# Swapping side chains on a minibinder against bacterial ferritin

The helical site considered here, on bacterial ferritin from Neisseria meningitidis serogroup A, posed a problem of mixed chemistry. A stretch rich in charged side chains, many of them acidic, ran into a patch of leucines and isoleucine edged with polar groups. Covering such a surface displaces water, which is favorable for hydrocarbon but costly for any charge left without a partner.

Target sequence: MQGNQAVVDYMNELLSGELAARDQYFIHSRLYSEWGYTKLFERLNHEMEEETTHAEDFIRRILMLGGTPKMARAELNIGTDVVSCLKADLQTEYEVRDALKKGIKLCEEAQDYVSRDLMVAQLKDTEEDHAHWLEQQLRLIELIGEGNYYQSQL

Starting minibinder, 71 residues: HHDRDGEGDRDREDDRRRKERNAELVETFVALVVNGVITQQQAEDFIRENSVPQDVAEAIAAFRRQLAAAQ

Structure prediction before any mutation:
């Protein structure tokens, strides 16, 4: 099938973003593991796997539309402690959210409703799971302090 | 049917993961209240403000039940 070129091109931008998020979460999960925060490690390793699935979905759709999957280098935002890692990841989730919203609009303009539905499903994951969890962690740190939060994540 | 089944499986998986996160939060809060780090009211307020509305009643009930058992 031959898809809309603007949709295919933008989906490759989204793919690059998902792979960058995956790599960032991979690194942060290993930082948490080295620091001894087992629960944070397990959660961020799961987040990395979720981003891999999102990337797979984009690759499959790009191929279905007759496109070629491509990746551009992305700058990663690597933290140096738990709080800076959580904040960096939350900012990444907000950027992915905003990019997905733009892609949804593009898909609607192109009448590519299958690609639109894929992006809406990922937007739901981004807002209701990934970003929400990160916001909750930062609010929890405000409530109980860093020391108690770190103890809770062992 | 297959597409519907796949969508239903994702929704059930999302619900399961969300409920698991709620349970972990409840366990953490019970320990923090028992140790005097936060009050019961602070824990309940956080749950109400940070859980999806349909989960709040169950999470509060689980927290109160587990807190009572720990005291």
């Amino acid at each position: 099938m031959q898809g809309n070129q603007a949709v295919v091109d933008y989906m490759n931008e989204l793919l690059s973003g998902e792979l960058a998020a995956r790599d960032q979460y991979f690194i942060h999960s290993r930082l948490y593991s080295e620091w001894g925060y087992t629960k944070l490690f397990e959660r961020l390793n799961h987040e990395m796997e979720e981003e891999t699935t999102h990337a797979e979905d984009f690759i499959r759709r790009i191929l279905m539309l007759g496109g070629t999957p491509k990746m551009a280098r992305a700058e990663l935002n690597i933290g140096t402690d738990v709080v800076s890692c959580l904040k960096a990841d939350l900012q990444t989730e907000y950027e992915v959210r905003d990019a997905l919203k733009k892609g949804i609009k593009l898909c609607e303009e192109a009448q590519d409703y299958v690609s639109r539905d894929l992006m809406v499903a990922q937007l739901k994951d981004t807002e209701e799971d990934h970003a929400h969890w990160l916001e909750q962690q930062l609010r929890l740190i405000e409530l109980i302090g860093e020391g108690n939060y770190y103890q809770s994540q062992l | 049917h297959h597409d519907r089944d796949g969508e239903g499986d994702r929704d059930r998986e999302d619900d399961r993961r969300r409920k698991e996160r709620n349970a972990e939060l409840v366990e953490t809060f019970v320990a923090l209240v028992v140790n005097g780090v936060i009050t019961q009211q602070q824990a309940e307020d956080f749950i109400r403000e940070n859980s999806v509305p349909q989960d709040v009643a169950e999470a509060i009930a689980a927290f109160r039940r587990q807190l009572a058992a720990a005291q």

All structures and binding effects here were model predictions, and experiments might show otherwise. Each round altered the best design so far, called the baseline.

## Round 1: phenylalanine 46 to leucine

Swapping phenylalanine 46 to leucine produced far weaker predicted binding. From the binder's second helix, Phe46 had rested against the target's Gln136, Arg139, Leu140 and Leu143. The variant could not be placed reliably, suggesting that leucine was a poor substitute for the broad ring.

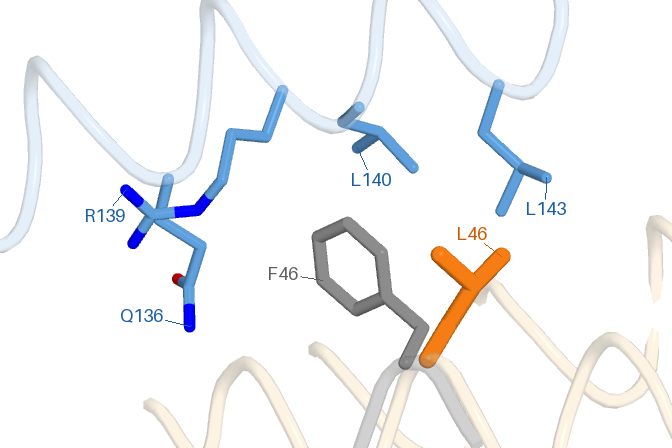
Phenylalanine 46 to leucine, overlaid on the earlier pose, with the old side chain gray, the new one orange, and target Gln136, Arg139, Leu140 and Leu143 blue. Dashes in these pictures mark polar contacts in a single prediction; some don't hold up in repeat predictions, and the text doesn't count them.

## Round 2: leucine 25 to serine

In terms of predicted binding, leucine 25 to serine was a step backward. Leu25, in the binder's first helix, had only grazed target Gln136 and Leu140, yet serine left the pose uncertain. Even light nonpolar cover may have mattered here.

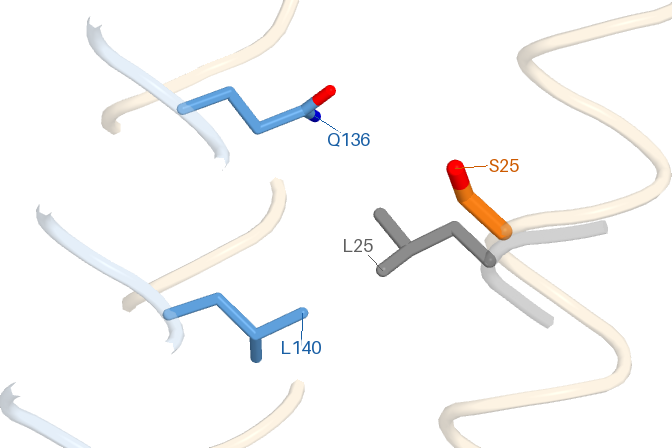
Leucine 25 to serine, beside target Gln136 and Leu140.

## Round 3: phenylalanine 29 to aspartate

With phenylalanine 29 to aspartate, computed affinity was severely compromised. The first-helix ring had lain against target Leu140, and no dependable pose remained without it. Burying a carboxylate against hydrocarbon was probably too costly.

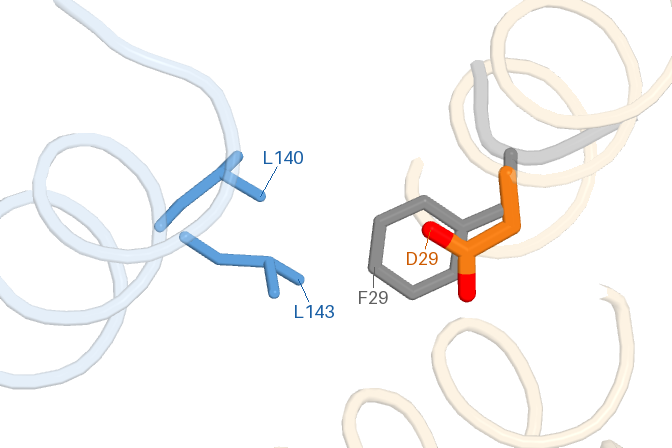
Phenylalanine 29 to aspartate, overlaid on the earlier pose, with target Leu140 and Leu143.

## Round 4: valine 37 to isoleucine

Against the baseline, valine 37 to isoleucine was predicted to tie on binding. This binder loop residue went from brushing target Asn148 to packing against it. The closer contact brought no evident benefit, and valine stayed.

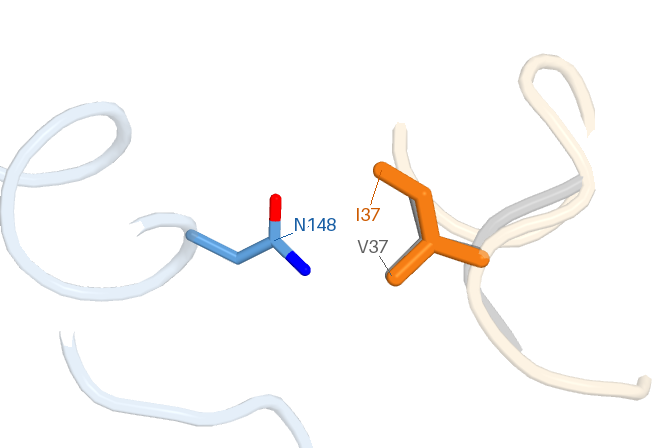
Valine 37 to isoleucine, beside target Asn148.

## Round 5: leucine 32 to isoleucine

Modelled binding strength after leucine 32 to isoleucine was far below the baseline's. Leu32, in the binder's first helix, had leaned on target Ile144, whereas its isomer gave no trustworthy pose. Branching next to the backbone may have crowded the interface or strained the helix.

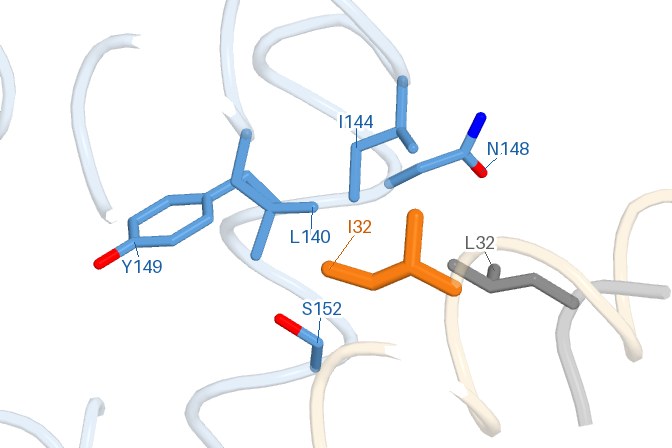
Leucine 32 to isoleucine, overlaid on the earlier pose, with target Leu140, Ile144, Asn148, Tyr149 and Ser152.

## Round 6: arginine 17 to glutamate

The arginine 17 to glutamate variant was expected to associate about as readily as the baseline. The first-helix arginine had packed against target His46 and formed a salt bridge with target Glu50. Glutamate hydrogen-bonded to that histidine but sat near the target's like-charged Glu50 and Asp129, while binder Leu25 settled onto target Leu140. Gains and losses may have cancelled, and arginine stayed.

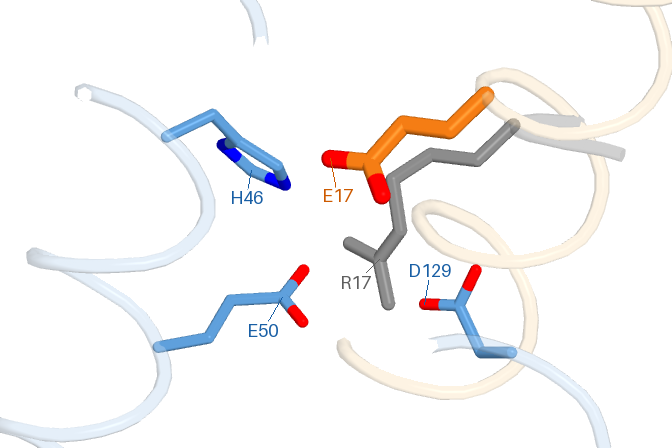
Arginine 17 to glutamate, with target His46, Glu50 and Asp129.

## Round 7: leucine 32 to asparagine

Leucine 32 to asparagine produced far tighter predicted binding and became the new baseline. Asparagine kept the contact with target Ile144, and packing appeared elsewhere: binder Leu25, Thr28 and Val37 met target Leu140, Ser152 and Ile144, respectively. Smaller than leucine and without isoleucine's early branch, asparagine perhaps let the surfaces sit closer.

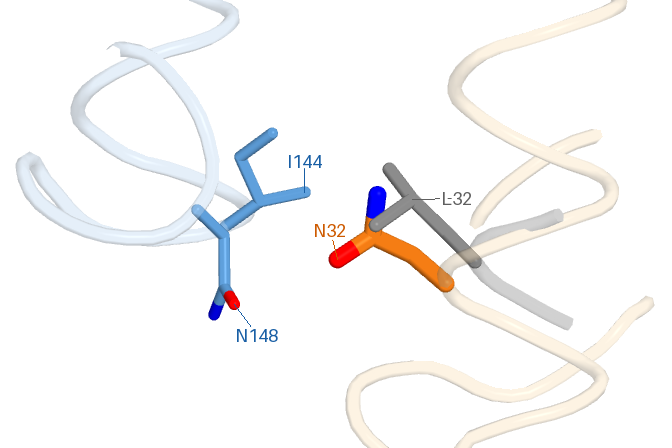
Leucine 32 to asparagine, beside target Ile144 and Asn148.

## Round 8: leucine 25 to threonine

For modelled binding, leucine 25 to threonine was a large step backward. Leucine had been resting on target Leu140, but threonine made no lasting contact. The binder shifted, and its Phe46 left target Gln136. Like serine, threonine was probably too short and polar for this spot.

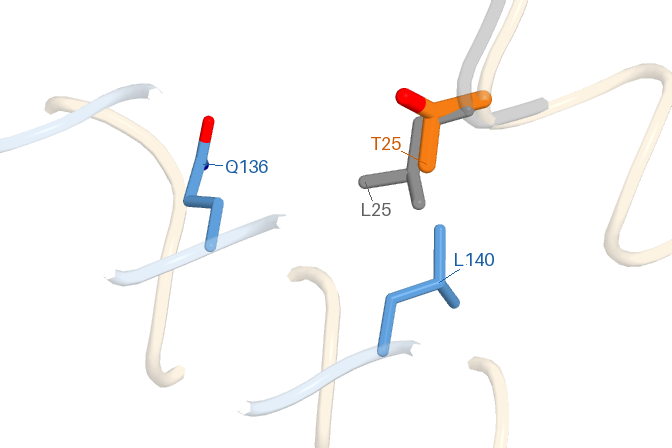
Leucine 25 to threonine, beside target Gln136 and Leu140.

## Round 9: leucine 25 to isoleucine and serine 51 to phenylalanine

With leucine 25 to isoleucine and serine 51 to phenylalanine together, predicted affinity improved, and both entered the baseline. Binder Ile25 kept the packing on target Leu140. In a binder loop, Ser51 had skimmed target His132 and Gln136, while Phe51 skimmed only the latter. Binder Phe46 lost its packing on that glutamine. These contacts did not explain the gain or single out either swap.

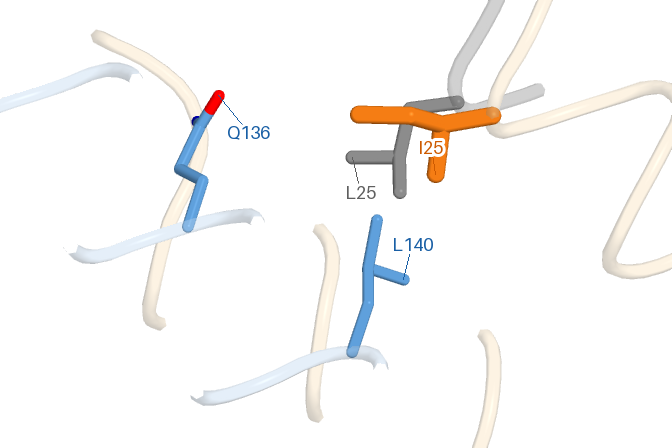
Leucine 25 to isoleucine, beside target Gln136 and Leu140.

## Round 10: phenylalanine 29 to isoleucine and glutamine 42 to threonine

Against the baseline, phenylalanine 29 to isoleucine with glutamine 42 to threonine lost heavily on predicted binding. The ring had covered target Leu140 and Leu143, whereas isoleucine scarcely reached the first. Binder position 42, in the second helix, grazed target Leu143 before and after. The pose moved, separating binder Ile25 from target Leu140 and breaking the hydrogen bond from binder Asn50 to target Arg139. Neither swap could be blamed alone.

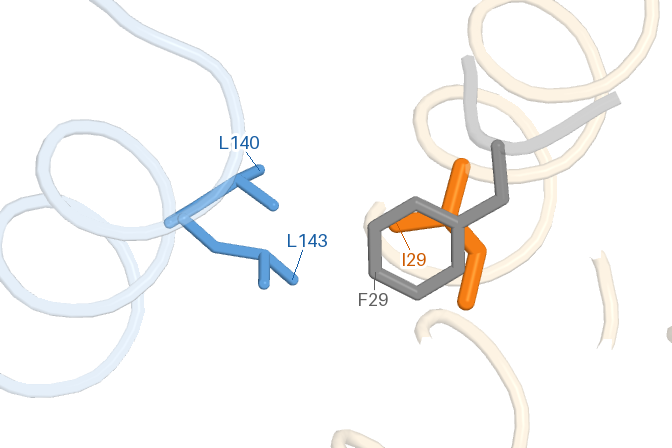
Phenylalanine 29 to isoleucine, beside target Leu140 and Leu143.

## Round 11: asparagine 50 to aspartate

Computed binding strength for asparagine 50 to aspartate was far lower than the baseline's. Asn50, in the binder's second helix, had hydrogen-bonded to target Arg139 and, through its backbone, to target Gln136. Aspartate held no stable contact, the pose changed, and binder Ile25 came off target Leu140. Despite the nearby arginine, a neutral amide apparently suited this position better than a charge.

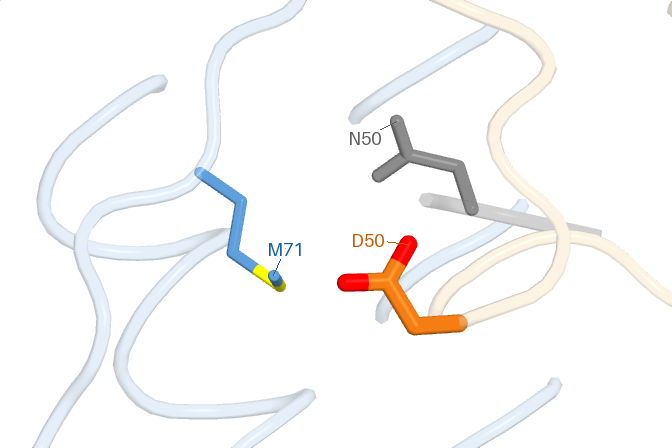
Asparagine 50 to aspartate, with the old binder overlaid on the new pose and target Met71 drawn.

## Round 12: phenylalanine 46 to aspartate

The phenylalanine 46 to aspartate variant was predicted to associate far less readily than the baseline. The ring had spanned target Arg139, Leu140 and Leu143, and its replacement left no credible pose. Any attraction to the arginine presumably could not repay the lost nonpolar packing.

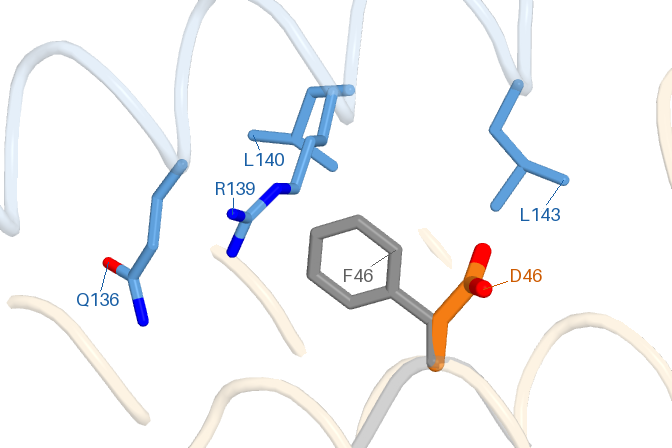
Phenylalanine 46 to aspartate, overlaid on the earlier pose, with target Gln136, Arg139, Leu140 and Leu143.

## Round 13: valine 37 to serine

Valine 37 to serine produced weaker modelled binding. Valine had nestled against target Ile144 and Asn148. Serine instead hydrogen-bonded to the latter, as did binder Asn32. The new bonds seemed worth less than the packing, perhaps because water could already satisfy those groups.

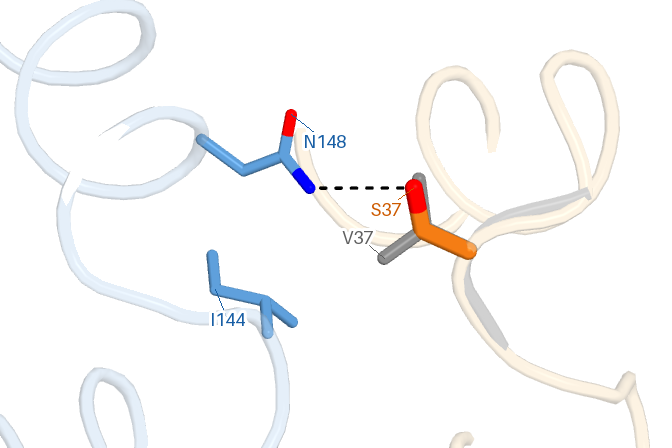
Valine 37 to serine, beside target Ile144 and Asn148.

## Round 14: phenylalanine 46 to isoleucine

In terms of predicted binding, phenylalanine 46 to isoleucine was a major setback. Packing on target Arg139, Leu140 and Leu143 gave way to an uncertain pose. Together with the leucine result, this implied that hydrophobicity was not enough without the ring's size or flat shape.

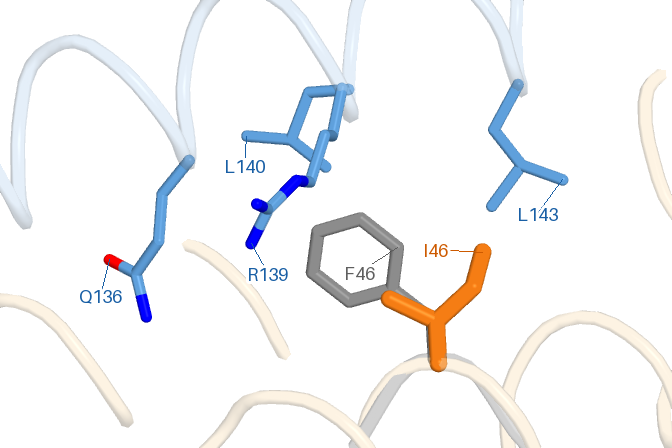
Phenylalanine 46 to isoleucine, overlaid on the earlier pose, with target Gln136, Arg139, Leu140 and Leu143.

## Round 15: aspartate 14 to arginine

With aspartate 14 to arginine, computed affinity improved, and the swap joined the baseline. This first-helix aspartate had begun near the target's like-charged Asp125 and by now had no consistent partner. Arginine formed a salt bridge with that residue and packed against target Lys124 and Asp129, despite the lysine's positive charge. Binder Arg10 and Arg17 gained salt bridges to target Asp57 and Asp129, respectively, and binder Arg21 hydrogen-bonded to target His132. Better charge matching probably drew this stretch of helix in.

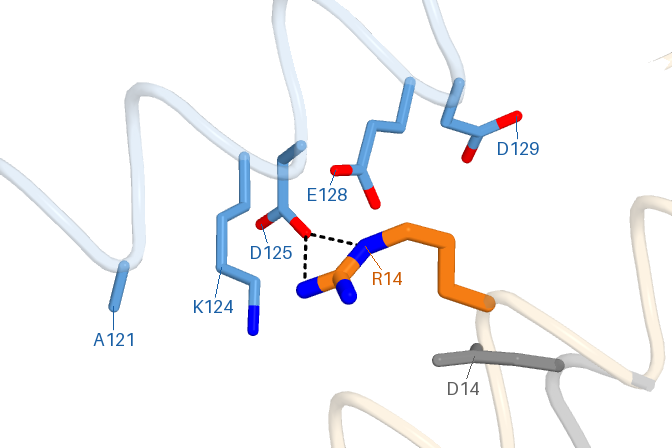
Aspartate 14 to arginine, with target Ala121, Lys124, Asp125, Glu128 and Asp129.

## Round 16: phenylalanine 29 to leucine

Against the baseline, phenylalanine 29 to leucine won on predicted binding and was carried forward. Leucine only brushed target Leu140 and Leu143, where the ring had packed. Binder Ile25 gained packing on target Gln136, while binder Arg14 lost its packing on target Asp129. A smaller nonpolar residue may have eased its neighbors' fit, though the contacts gave no clear explanation.

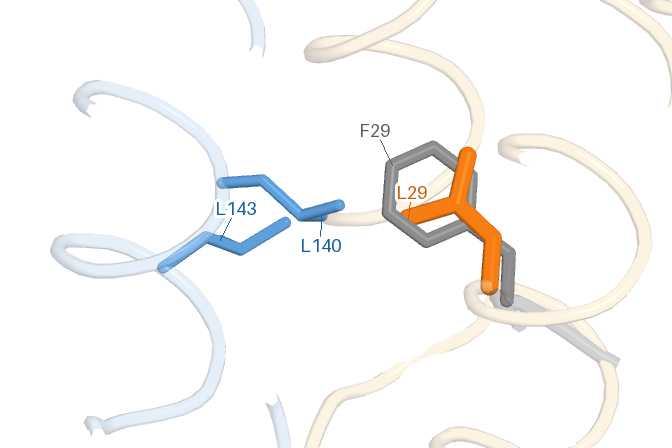
Phenylalanine 29 to leucine, beside target Leu140 and Leu143.

## Round 17: phenylalanine 51 to asparagine

Expected binding strength for phenylalanine 51 to asparagine was about level with the baseline's, so phenylalanine stayed. The ring had lightly touched target Gln136, and asparagine did the same while also skimming target His132. Binder Asn50 gained packing on target Arg139. The ring therefore seemed dispensable.

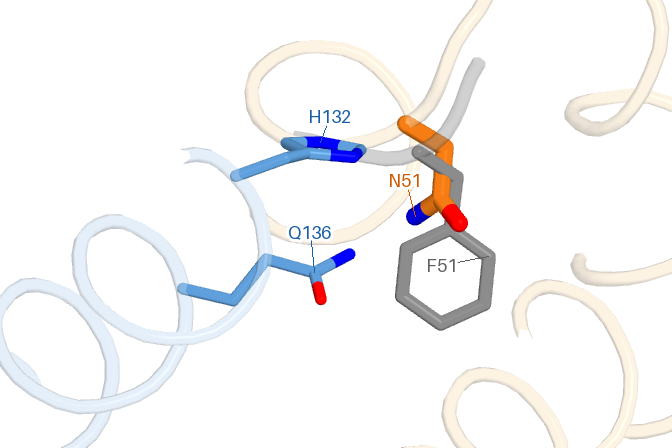
Phenylalanine 51 to asparagine, beside target His132 and Gln136.

## The final design and what the target wanted

The best design was the round 16 variant, predicted to bind far better than the start and with a confidently modelled interface. It differed from the start by Arg14, Ile25, Leu29, Asn32 and Phe51.

Final sequence: HHDRDGEGDRDRERDRRRKERNAEIVETLVANVVNGVITQQQAEDFIRENFVPQDVAEAIAAFRRQLAAAQ

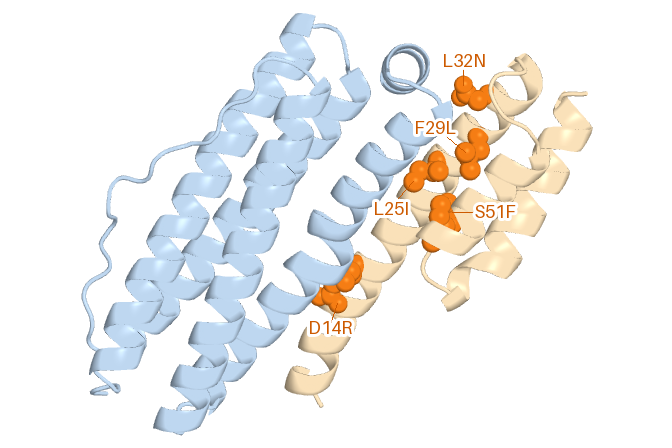
The whole final complex, with the target pale blue, the binder pale orange, and side chains differing from the start as orange spheres.

Along the target's acidic stretch, the predictions favored arginine at binder position 14, opposite target Asp125. Binder Arg10, Arg17 and Arg21 also formed salt bridges, although position 17 had tolerated charge reversal in the starting design. Binder Glu7 paired with target Lys124.

Over the target's Leu140, Leu143 and Ile144, the predictions favored an aromatic ring at binder position 46, supported by nonpolar side chains at 25 and 37 and leucine at 29, with binder Ile38 adding further packing. They preferred asparagine at binder positions 32 and 50, the first resting on target Ile144 and the second hydrogen-bonding to target His132, Gln136 and Arg139. On the binder, they argued against aspartate at 29, 46 or 50, small hydroxyl side chains at 25 or 37, isoleucine at 32, and aliphatic replacements for Phe46.